Mutations in an antibody Fv against a DUF6457 domain-containing protein

The antibody Fv covered a mostly helical surface of its target, a DUF6457 domain-containing protein, where polar and charged side chains lay among nonpolar ones. All structures and binding effects described here were computed predictions, not experimental findings.

Target sequence: MADHDGRNCSGDKAGKPPASEAEKMRIMHLWLEAVCHELNVDPDLLNDIAQPALGLISDVAHGPSRPGAPMTALALGLATQPGEGREEIASRITRLVQLARTWEAPTP

Starting Fv: VH: QVQLVQSGAEVKKPGESVKVSCKASGYNFTNYFMHWVRQAPGQGLEWMGWILARNGKTQYNEKFKGRVTITADKSTSTAYMELSSLRSEDTAVYYCARDDGGNDYWGQGTTVTVSS VL: DIQMTQSPSSLSASVGDRVTITCKASQNIDFRLAWYQQKPGKAPKLLISSFGLLKSGVPSRFSGSGSGTDFTLTISSLQPEDFATYFCQQYNDLPYTFGQGTKVEIK

Co-folded model of the target and the binder:
């Protein structure tokens, strides 16, 4: 029985994330700053939605489709319209999370 | 403008059932979970379950052990919560709430009083 | 079920004070925690989304922080309209449990 968060197979630790996990998040944000610079993307906007986007990826990977998870994130980016901000993007993420948590693959 | 309008207050006797309605407007009813949450007098909030109207999927708090049924009618954009085998402990205000990154819009609440 | 324990259960503070309310989860819930304000006779109002984002229209004196099991709602400068009860709710695992609430009284 899989759960919806991305930590099912790792040993849960009560309390705050381990120091190595905090370091991984710090490095991710530095990497994303570099990505945003290369692509001329607003780093503040990406930082605002990073946490919900990671949650979506986890829900998709542990529910509908593991390989679908990064492709869902790409599709989210492709759906974003000029001028949209964090609320519009976060709402799309919510809808995709809710779809992922209720989706069953059609039978062949 | 998102709006959730619930049916009126109900007074019930133990063993009866109650069905509360929640009519949604101002958004696409099928795109978001609708939650049901109750609050007994002077008490905290208790999550009862959700439905996604798009596909009718539900999840329930097992505390209610099959006494709660949540449904939705897409043609009227209305969610329903039915609680059966009522007990005095079920006296509470019952809320519907849309889930868009948390419960961002709530109905006005429906008071259900269970007394003999 | 994931238990959500809020501290303190109640507090009194003066206008202008910094107020901190904590919510502790019995197991890791990542970042999936929302904060609500409820005034007497009213439905709860979402302050901080289940993704940790301040909702549009909520004053910037409210902020949420934390991850894993320890979460904090901070009101940087308490105002008279902030008299209310505050609840956290986790969105990580079913059932989506609430904390027991923290009543904030303005002195």
């Amino acid at each position: 029985m899989a759960d919806h968060d991305g930590r099912n197979c790792s040993g849960d630790k009560a309390g705050k994330p381990p120091a190595s996990e905090a370091e991984k998040m710090r490095i991710m944000h530095l990497w994303l700053e570099a990505v945003c610079h290369e692509l001329n993307v607003d780093p503040d906007l990406l930082n605002d939605i990073a946490q919900p986007a990671l949650g979506l990826i986890s829900d998709v990977a542990h529910g509908p489709s593991r390989p679908g998870a990064p492709m869902t994130a790409l599709a989210l980016g492709l759906a974003t319209q000029p001028g949209e901000g964090r609320e519009e993007i976060a709402s799309r993420i919510t809808r995709l999370v809710q779809l992922a948590r209720t989706w069953e693959a059609p039978t062949p | 403008q998102v709006q959730l309008v619930q049916s009126g207050a109900e007074v019930k006797k133990p063993g009866e059932s109650v069905k509360v309605s929640c009519k949604a407007s101002g958004y696409n009813f099928t795109n978001y979970f609708m939650h049901w949450v109750r609050q007994a007098p002077g008490q905290g909030l208790e999550w009862m379950g959700w439905i996604l109207a798009r596909n009718g999927k539900t999840q329930y708090n097992e505390k209610f052990k099959g006494r709660v049924t949540i449904t939705a009618d897409k043609s009227t954009s209305t969610a329903y919560m039915e609680l059966s085998s009522l007990r005095s402990e079920d006296t509470a205000v019952y809320y519907c709430a849309r889930d868009d990154g948390g419960n961002d819009y709530w109905g006005q609440g429906t008071t259900v009083t269970v007394s003999s | 079920d994931i238990q959500m324990t809020q501290s303190p259960s109640s507090l009194s503070a003066s206008v202008g004070d910094r107020v901190t309310i904590t919510c502790k989860a019995s197991q890791n819930i990542d970042f999936r925690l929302a904060w609500y304000q409820q005034k007497p006779g009213k439905a709860p109002k979402l302050l901080i989304s289940s993704f940790g984002l301040l909702k549009s229209g909520v004053p910037s004196r409210f902020s949420g922080s934390g991850s894993g099991t320890d979460f904090t709602l901070t009101i940087s400068s308490l105002q008279p309209e902030d008299f209310a009860t505050y609840f956290c709710q986790q969105y990580n695992d079913l059932p989506y449990t609430f904390g027991q609430g923290t009543k904030v009284e303005i002195k």

Binder residues are marked VH or VL and numbered sequentially along each chain; unmarked residues belong to the target. Each variant was made from the running best, initially the starting Fv.

The first variant combined VH M34I, at a position without steady target contact, with VL F31Y, whose original ring rested on Q51. The predicted effect on binding was neutral, and neither mutation was kept. The isoleucine made no steady contact either, and the tyrosine still lay against Q51, suggesting that its hydroxyl added little.

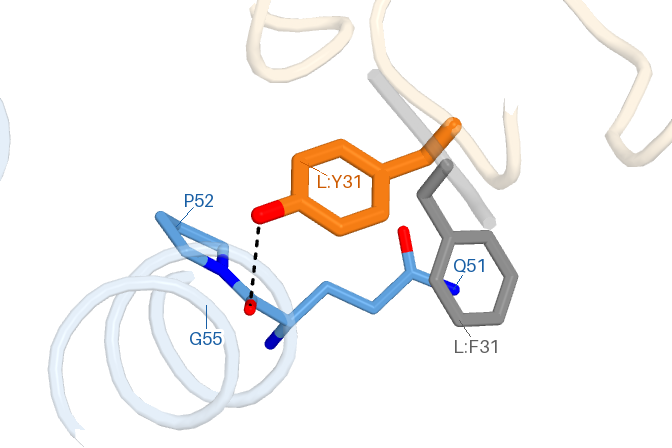
VL F31Y beside Q51, P52 and G55, with the old side chain gray, the new one orange and target residues blue. The close-ups each come from a single predicted structure, whose polar contacts are dashed; some don't hold up in repeat predictions, and the text doesn't count them.

VH F33Q/K57T/D99T altered all three heavy-chain binding loops. VH F33 had packed on Q98 and T102, VH K57 had touched T102 and formed a salt bridge with E104, and the backbones of VH F33 and VH D99 had hydrogen-bonded to Q98. Compared with the running best, the variant was predicted to reduce affinity greatly. It had no reliable pose, so lost aromatic packing and charge pairing were only possible causes.

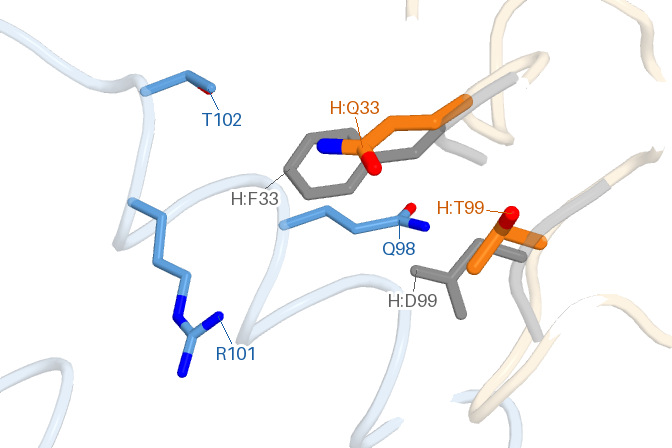
VH F33Q/D99T near Q98, R101 and T102.

VH N55R and VL F51Q replaced an asparagine hydrogen-bonded to T102 and a phenylalanine that lay on P52 and bonded through its backbone to Q51. These changes decreased the binder's predicted affinity. In a shifted pose, the arginine lay against L99, T102 and W103, and the glutamine against Q51 and P52. The new packing apparently did not make up for the lost hydrogen bonds.

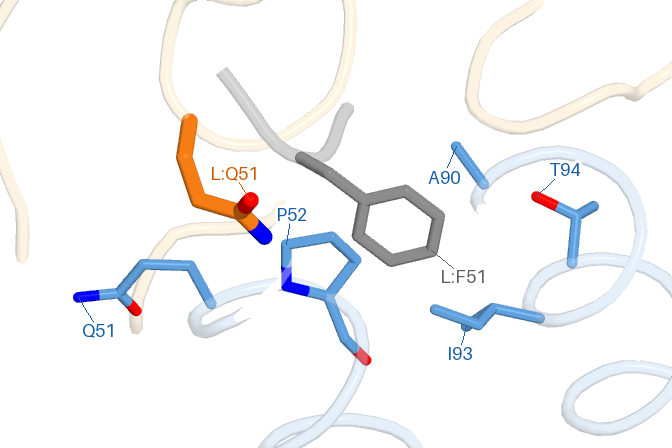
VL F51Q near Q51, P52 and I93.

VL N28D/F31I changed CDR-L1 residues that had grazed K13 and packed on Q51, respectively. The pair had essentially no effect on modelled binding and was not retained. Both contacts persisted, suggesting that packing against Q51 did not require an aromatic ring.

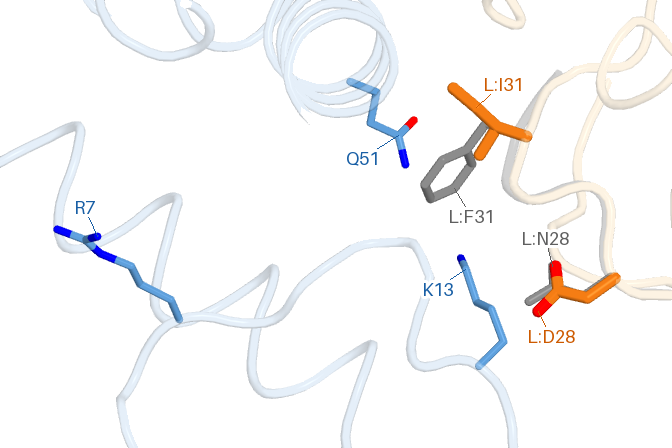
VL N28D/F31I with R7, K13 and Q51.

VL F51A/G52N removed the CDR-L2 ring lying on P52 and added a side chain where glycine had brushed Q51. The variant was predicted to roughly preserve affinity, leaving the running best unchanged. The pose shifted: the alanine scarcely reached Q51, but the asparagine and the VL S50 backbone hydrogen-bonded to it. VL F31 also reached target L54, and the VL L54 backbone bonded to R86. These gains may have offset the missing ring.

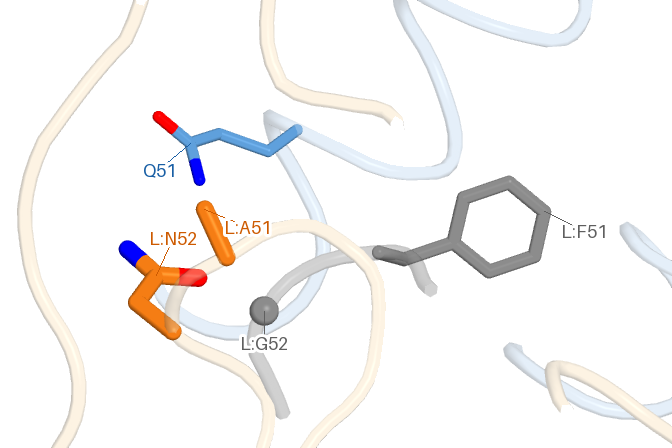
VL F51A/G52N near Q51, with the old binder laid onto the new pose.

VH D100E was combined with VL F31Y/R32Y. VH D100 had hydrogen-bonded to S91 and VL F31 had touched Q51, while VL R32 had bonded to the G55 backbone and formed a salt bridge with D59, close to the like-charged R101. The changes sharply decreased computed affinity, and no dependable pose emerged. Because VL F31Y had been tolerated earlier, the lost salt bridge or the lengthened acid was the likelier cause.

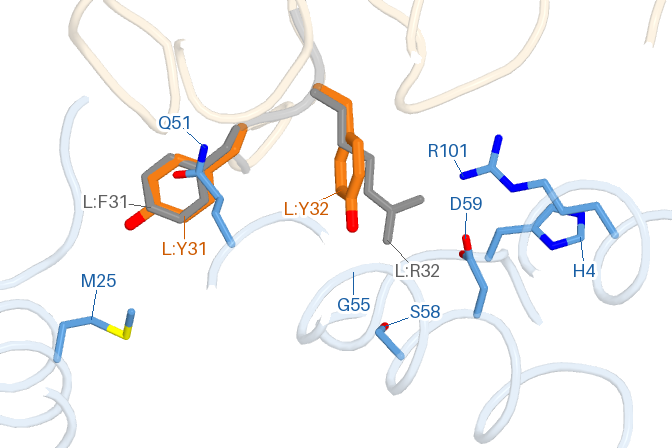
VL F31Y/R32Y near Q51, G55, D59 and R101, with the variant laid onto the earlier design's pose.

VH Y32R/D99H replaced a tyrosine that hydrogen-bonded to S91 and leaned on R95, and the aspartate whose backbone bonded to Q98. The prediction was strongly unfavorable. The binder could not be placed with confidence, although an arginine facing R95 might be expected to repel it.

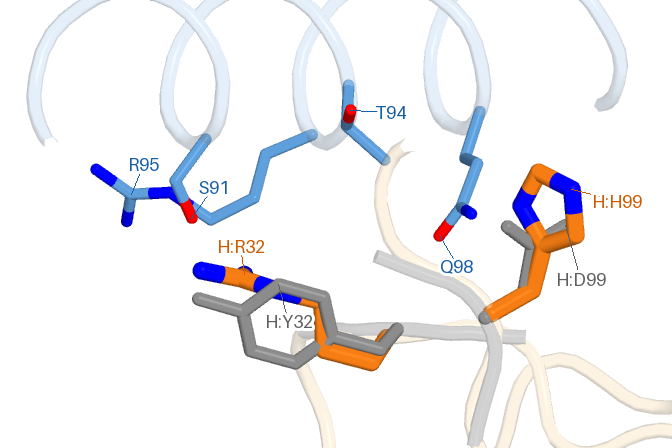
VH Y32R/D99H near S91, R95 and Q98, with the variant laid onto the earlier design's pose.

VH Y32R/F33Y with VL F31L changed the rings that met S91 and R95, Q98 and T102, and Q51, respectively. Relative to the running best, this set was predicted to reduce affinity greatly. Its pose was uncertain. The recurrence of VH Y32R cast suspicion on that mutation without isolating it.

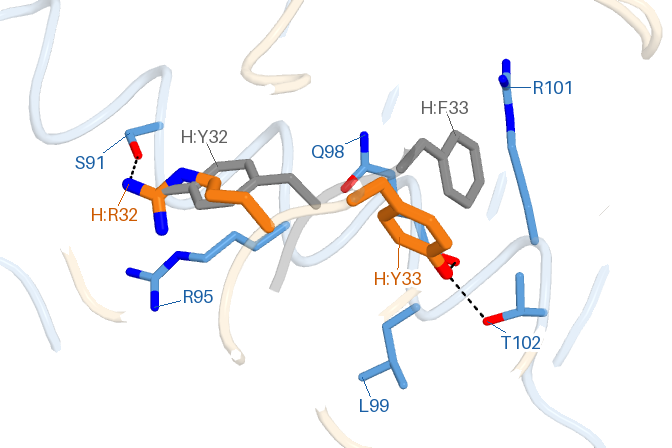
VH Y32R/F33Y near S91, R95, Q98 and T102.

VH D99S with VL F31Y/F51Y removed the acid beside Q98 and added hydroxyls to the rings on Q51 and P52. The binder's modelled affinity fell steeply, again without a trustworthy pose. Every variant lacking the acid at VH 99 had fared similarly. Since its original bond to the target came from the backbone, the side chain may have helped to shape CDR-H3.

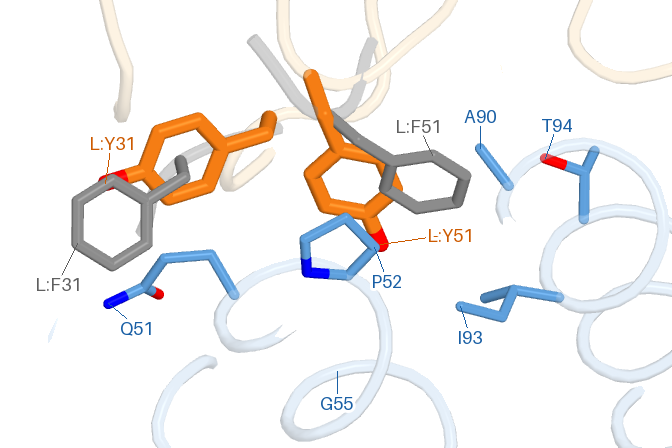
VL F31Y/F51Y near Q51, P52 and I93.

VH G101L with VL R32K/F51N replaced a glycine whose backbone bonded to T94, the arginine paired with D59, and the ring on P52. The predicted effect was favorable, and this variant became the running best. In a shifted pose, the leucine packed on A90 and I93, the lysine kept the D59 salt bridge and hydrogen-bonded to S58, and the asparagine bonded to Q51. CDR-H1 gave up contacts with S91 and R95 and gained others with T94, Q98 and R101. Added nonpolar packing with charge pairing intact plausibly explained the gain, though no single mutation could be credited.

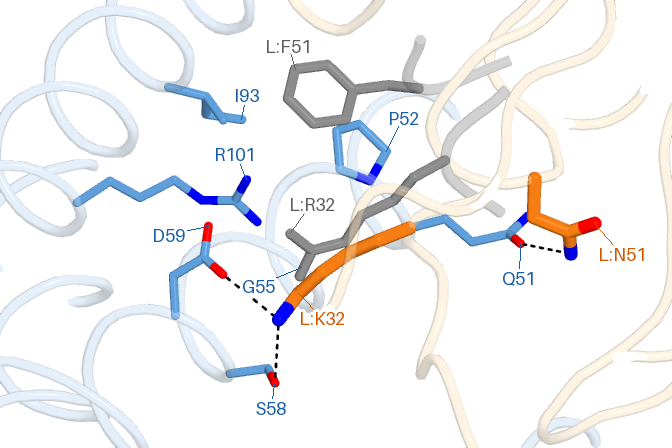
VL R32K/F51N near Q51, S58, D59 and R101.

VH N31P/L52M changed residues that now met Q98, the first through a backbone hydrogen bond and the second by packing. Compared with the new running best, the pair was predicted to reduce affinity. The methionine reached both Q98 and T102, but the proline only grazed Q98. Although hydrogen bonds to S91 and Q98 formed elsewhere, VH K57 lost its bond to the T102 backbone, VH L101 left I93, and VL D30 stopped packing on S58. Proline, which is rigid and lacks an amide hydrogen, may have disturbed the fit.

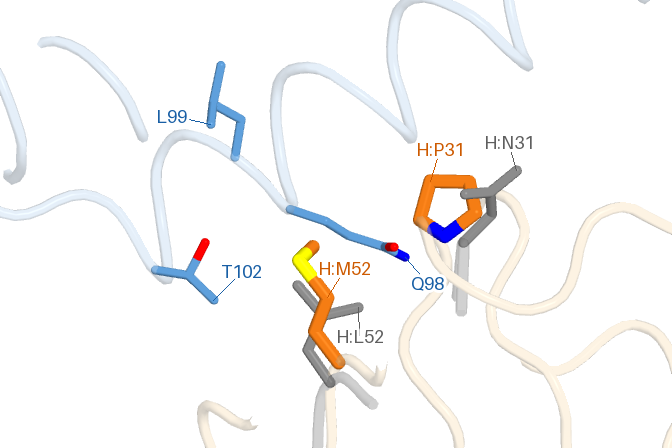
VH N31P/L52M near Q98, L99 and T102.

VH L52Y and VL N92D replaced the same leucine on Q98 and a CDR-L3 asparagine in marginal contact with S58 and R101. These changes increased the binder's predicted affinity and were carried forward. The tyrosine spanned Q98 and T102, and backbone hydrogen bonds formed from VH F33 to Q98 and from VL G52 to Q51. Methionine had spanned the same residues, so any benefit may have come from the ring's shape. The aspartate sat near the like-charged D59, which did not explain a gain.

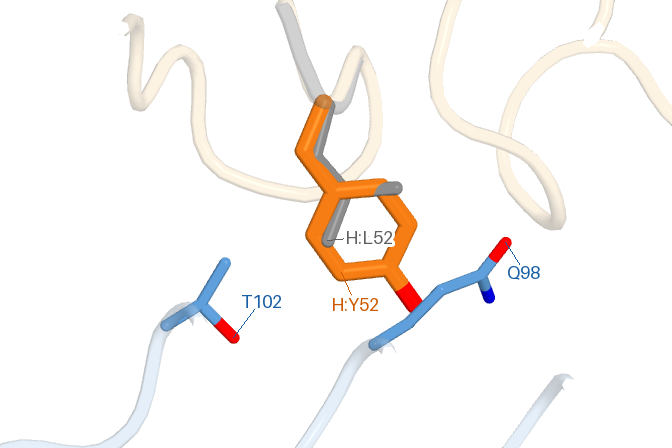
VH L52Y beside Q98 and T102.

VH D99E/D104G changed two CDR-H3 aspartates, the first lightly touching T94 and Q98 and the second without steady target contact. The computed effect was favorable, making this the running best. The glutamate packed on Q98, while the glycine still made no steady contact. VH Y32 regained S91 and R95, and VH L101 reached V97, although contacts from VH F33 to R101, VH Y52 to Q98 and VH D100 to T94 were lost. The longer acid may have improved reach while keeping its charge, or the glycine may have let the loop resettle.

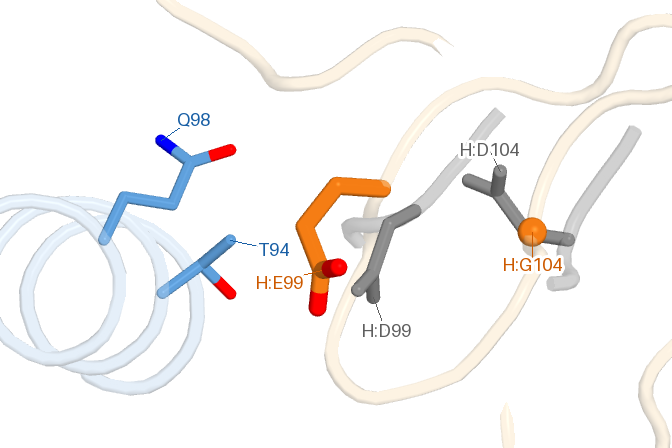
VH D99E/D104G with T94 and Q98.

VH Y32E/F33S removed adjacent rings, one bonded to S91 and lying on T94 and R95, the other covering Q98 and T102. Against the running best, this was predicted to reduce affinity greatly. The glutamate hardly reached T94 or R95, despite a charge complementary to the latter, and the serine offered only a hydrogen bond to Q98. Polar groups seemed a poor substitute for aromatic packing along this helix.

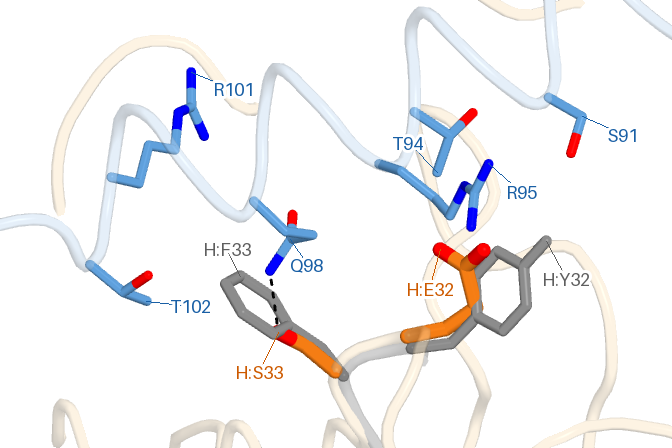
VH Y32E/F33S near S91, T94, R95, Q98 and T102.

VH F33M/D100E with VL F31S changed the ring on Q98 and T102, an aspartate grazing T94, and a ring now nestled against M25, Q51 and L54. The changes decreased the binder's expected affinity. The methionine held Q98 but not T102, the glutamate still only grazed T94, and the serine touched and hydrogen-bonded to Q51 without reaching M25 or L54. Lost nonpolar contact probably outweighed added packing around Q51 and Q98.

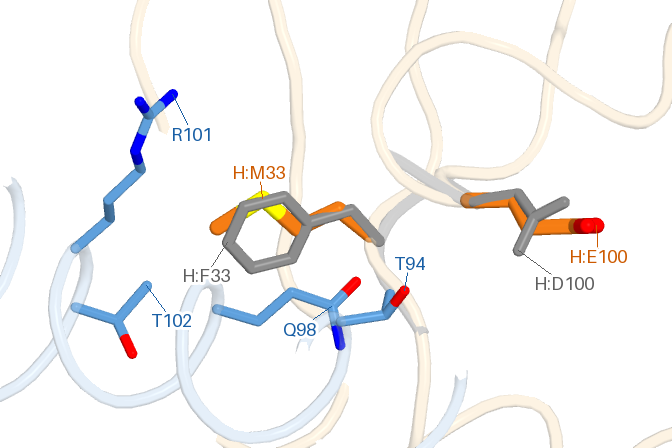
VH F33M/D100E near T94, Q98 and T102.

VH Y32N with VL S50T/L54I replaced the tyrosine on S91, T94 and R95, a serine on P52, and a leucine whose backbone bonded to R86. The predicted effect was unfavorable. Both VL positions kept their contacts, whereas the asparagine merely brushed T94 and Q98, pointing to loss of the tyrosine as the likely cause.

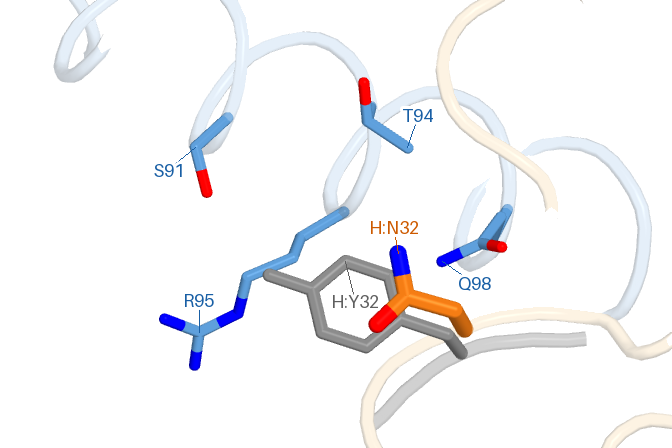
VH Y32N near S91, T94, R95 and Q98.

The best design overall carried VH L52Y/D99E/G101L/D104G and VL R32K/F51N/N92D. It was predicted to bind far better than the starting Fv, with a confidently modelled interface.

Final Fv: VH: QVQLVQSGAEVKKPGESVKVSCKASGYNFTNYFMHWVRQAPGQGLEWMGWIYARNGKTQYNEKFKGRVTITADKSTSTAYMELSSLRSEDTAVYYCAREDLGNGYWGQGTTVTVSS VL: DIQMTQSPSSLSASVGDRVTITCKASQNIDFKLAWYQQKPGKAPKLLISSNGLLKSGVPSRFSGSGSGTDFTLTISSLQPEDFATYFCQQYDDLPYTFGQGTKVEIK

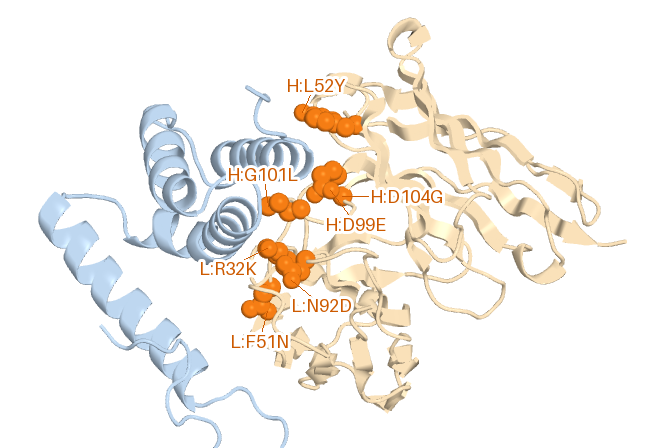
The final complex, with the target pale blue, the binder pale orange and side chains that differ from the start as orange spheres.

Because mutations were always made in groups, preferences at single positions remained inferences. Along the target helix bearing S91 to T102, the predictions favored aromatic side chains at VH 32, VH 33 and VH 52, glutamate at VH 99 against Q98, and leucine at VH 101 against I93, T94 and V97. The best design also retained VH W50 on T102, VH K57 paired with E104, and VL Y91 and VL Y96 hydrogen-bonded to R101. Along the helix bearing Q51 to D59, the predictions favored a positive residue at VL 32 for D59, a sizeable nonpolar one at VL 31 for Q51, L54 and nearby M25, and a compact hydrogen-bonding one such as asparagine at VL 51. They disfavored variants that replaced VH Y32 or VH F33, removed the charge at VH 99 or VL 32, lengthened VH D100, or placed proline at VH 31.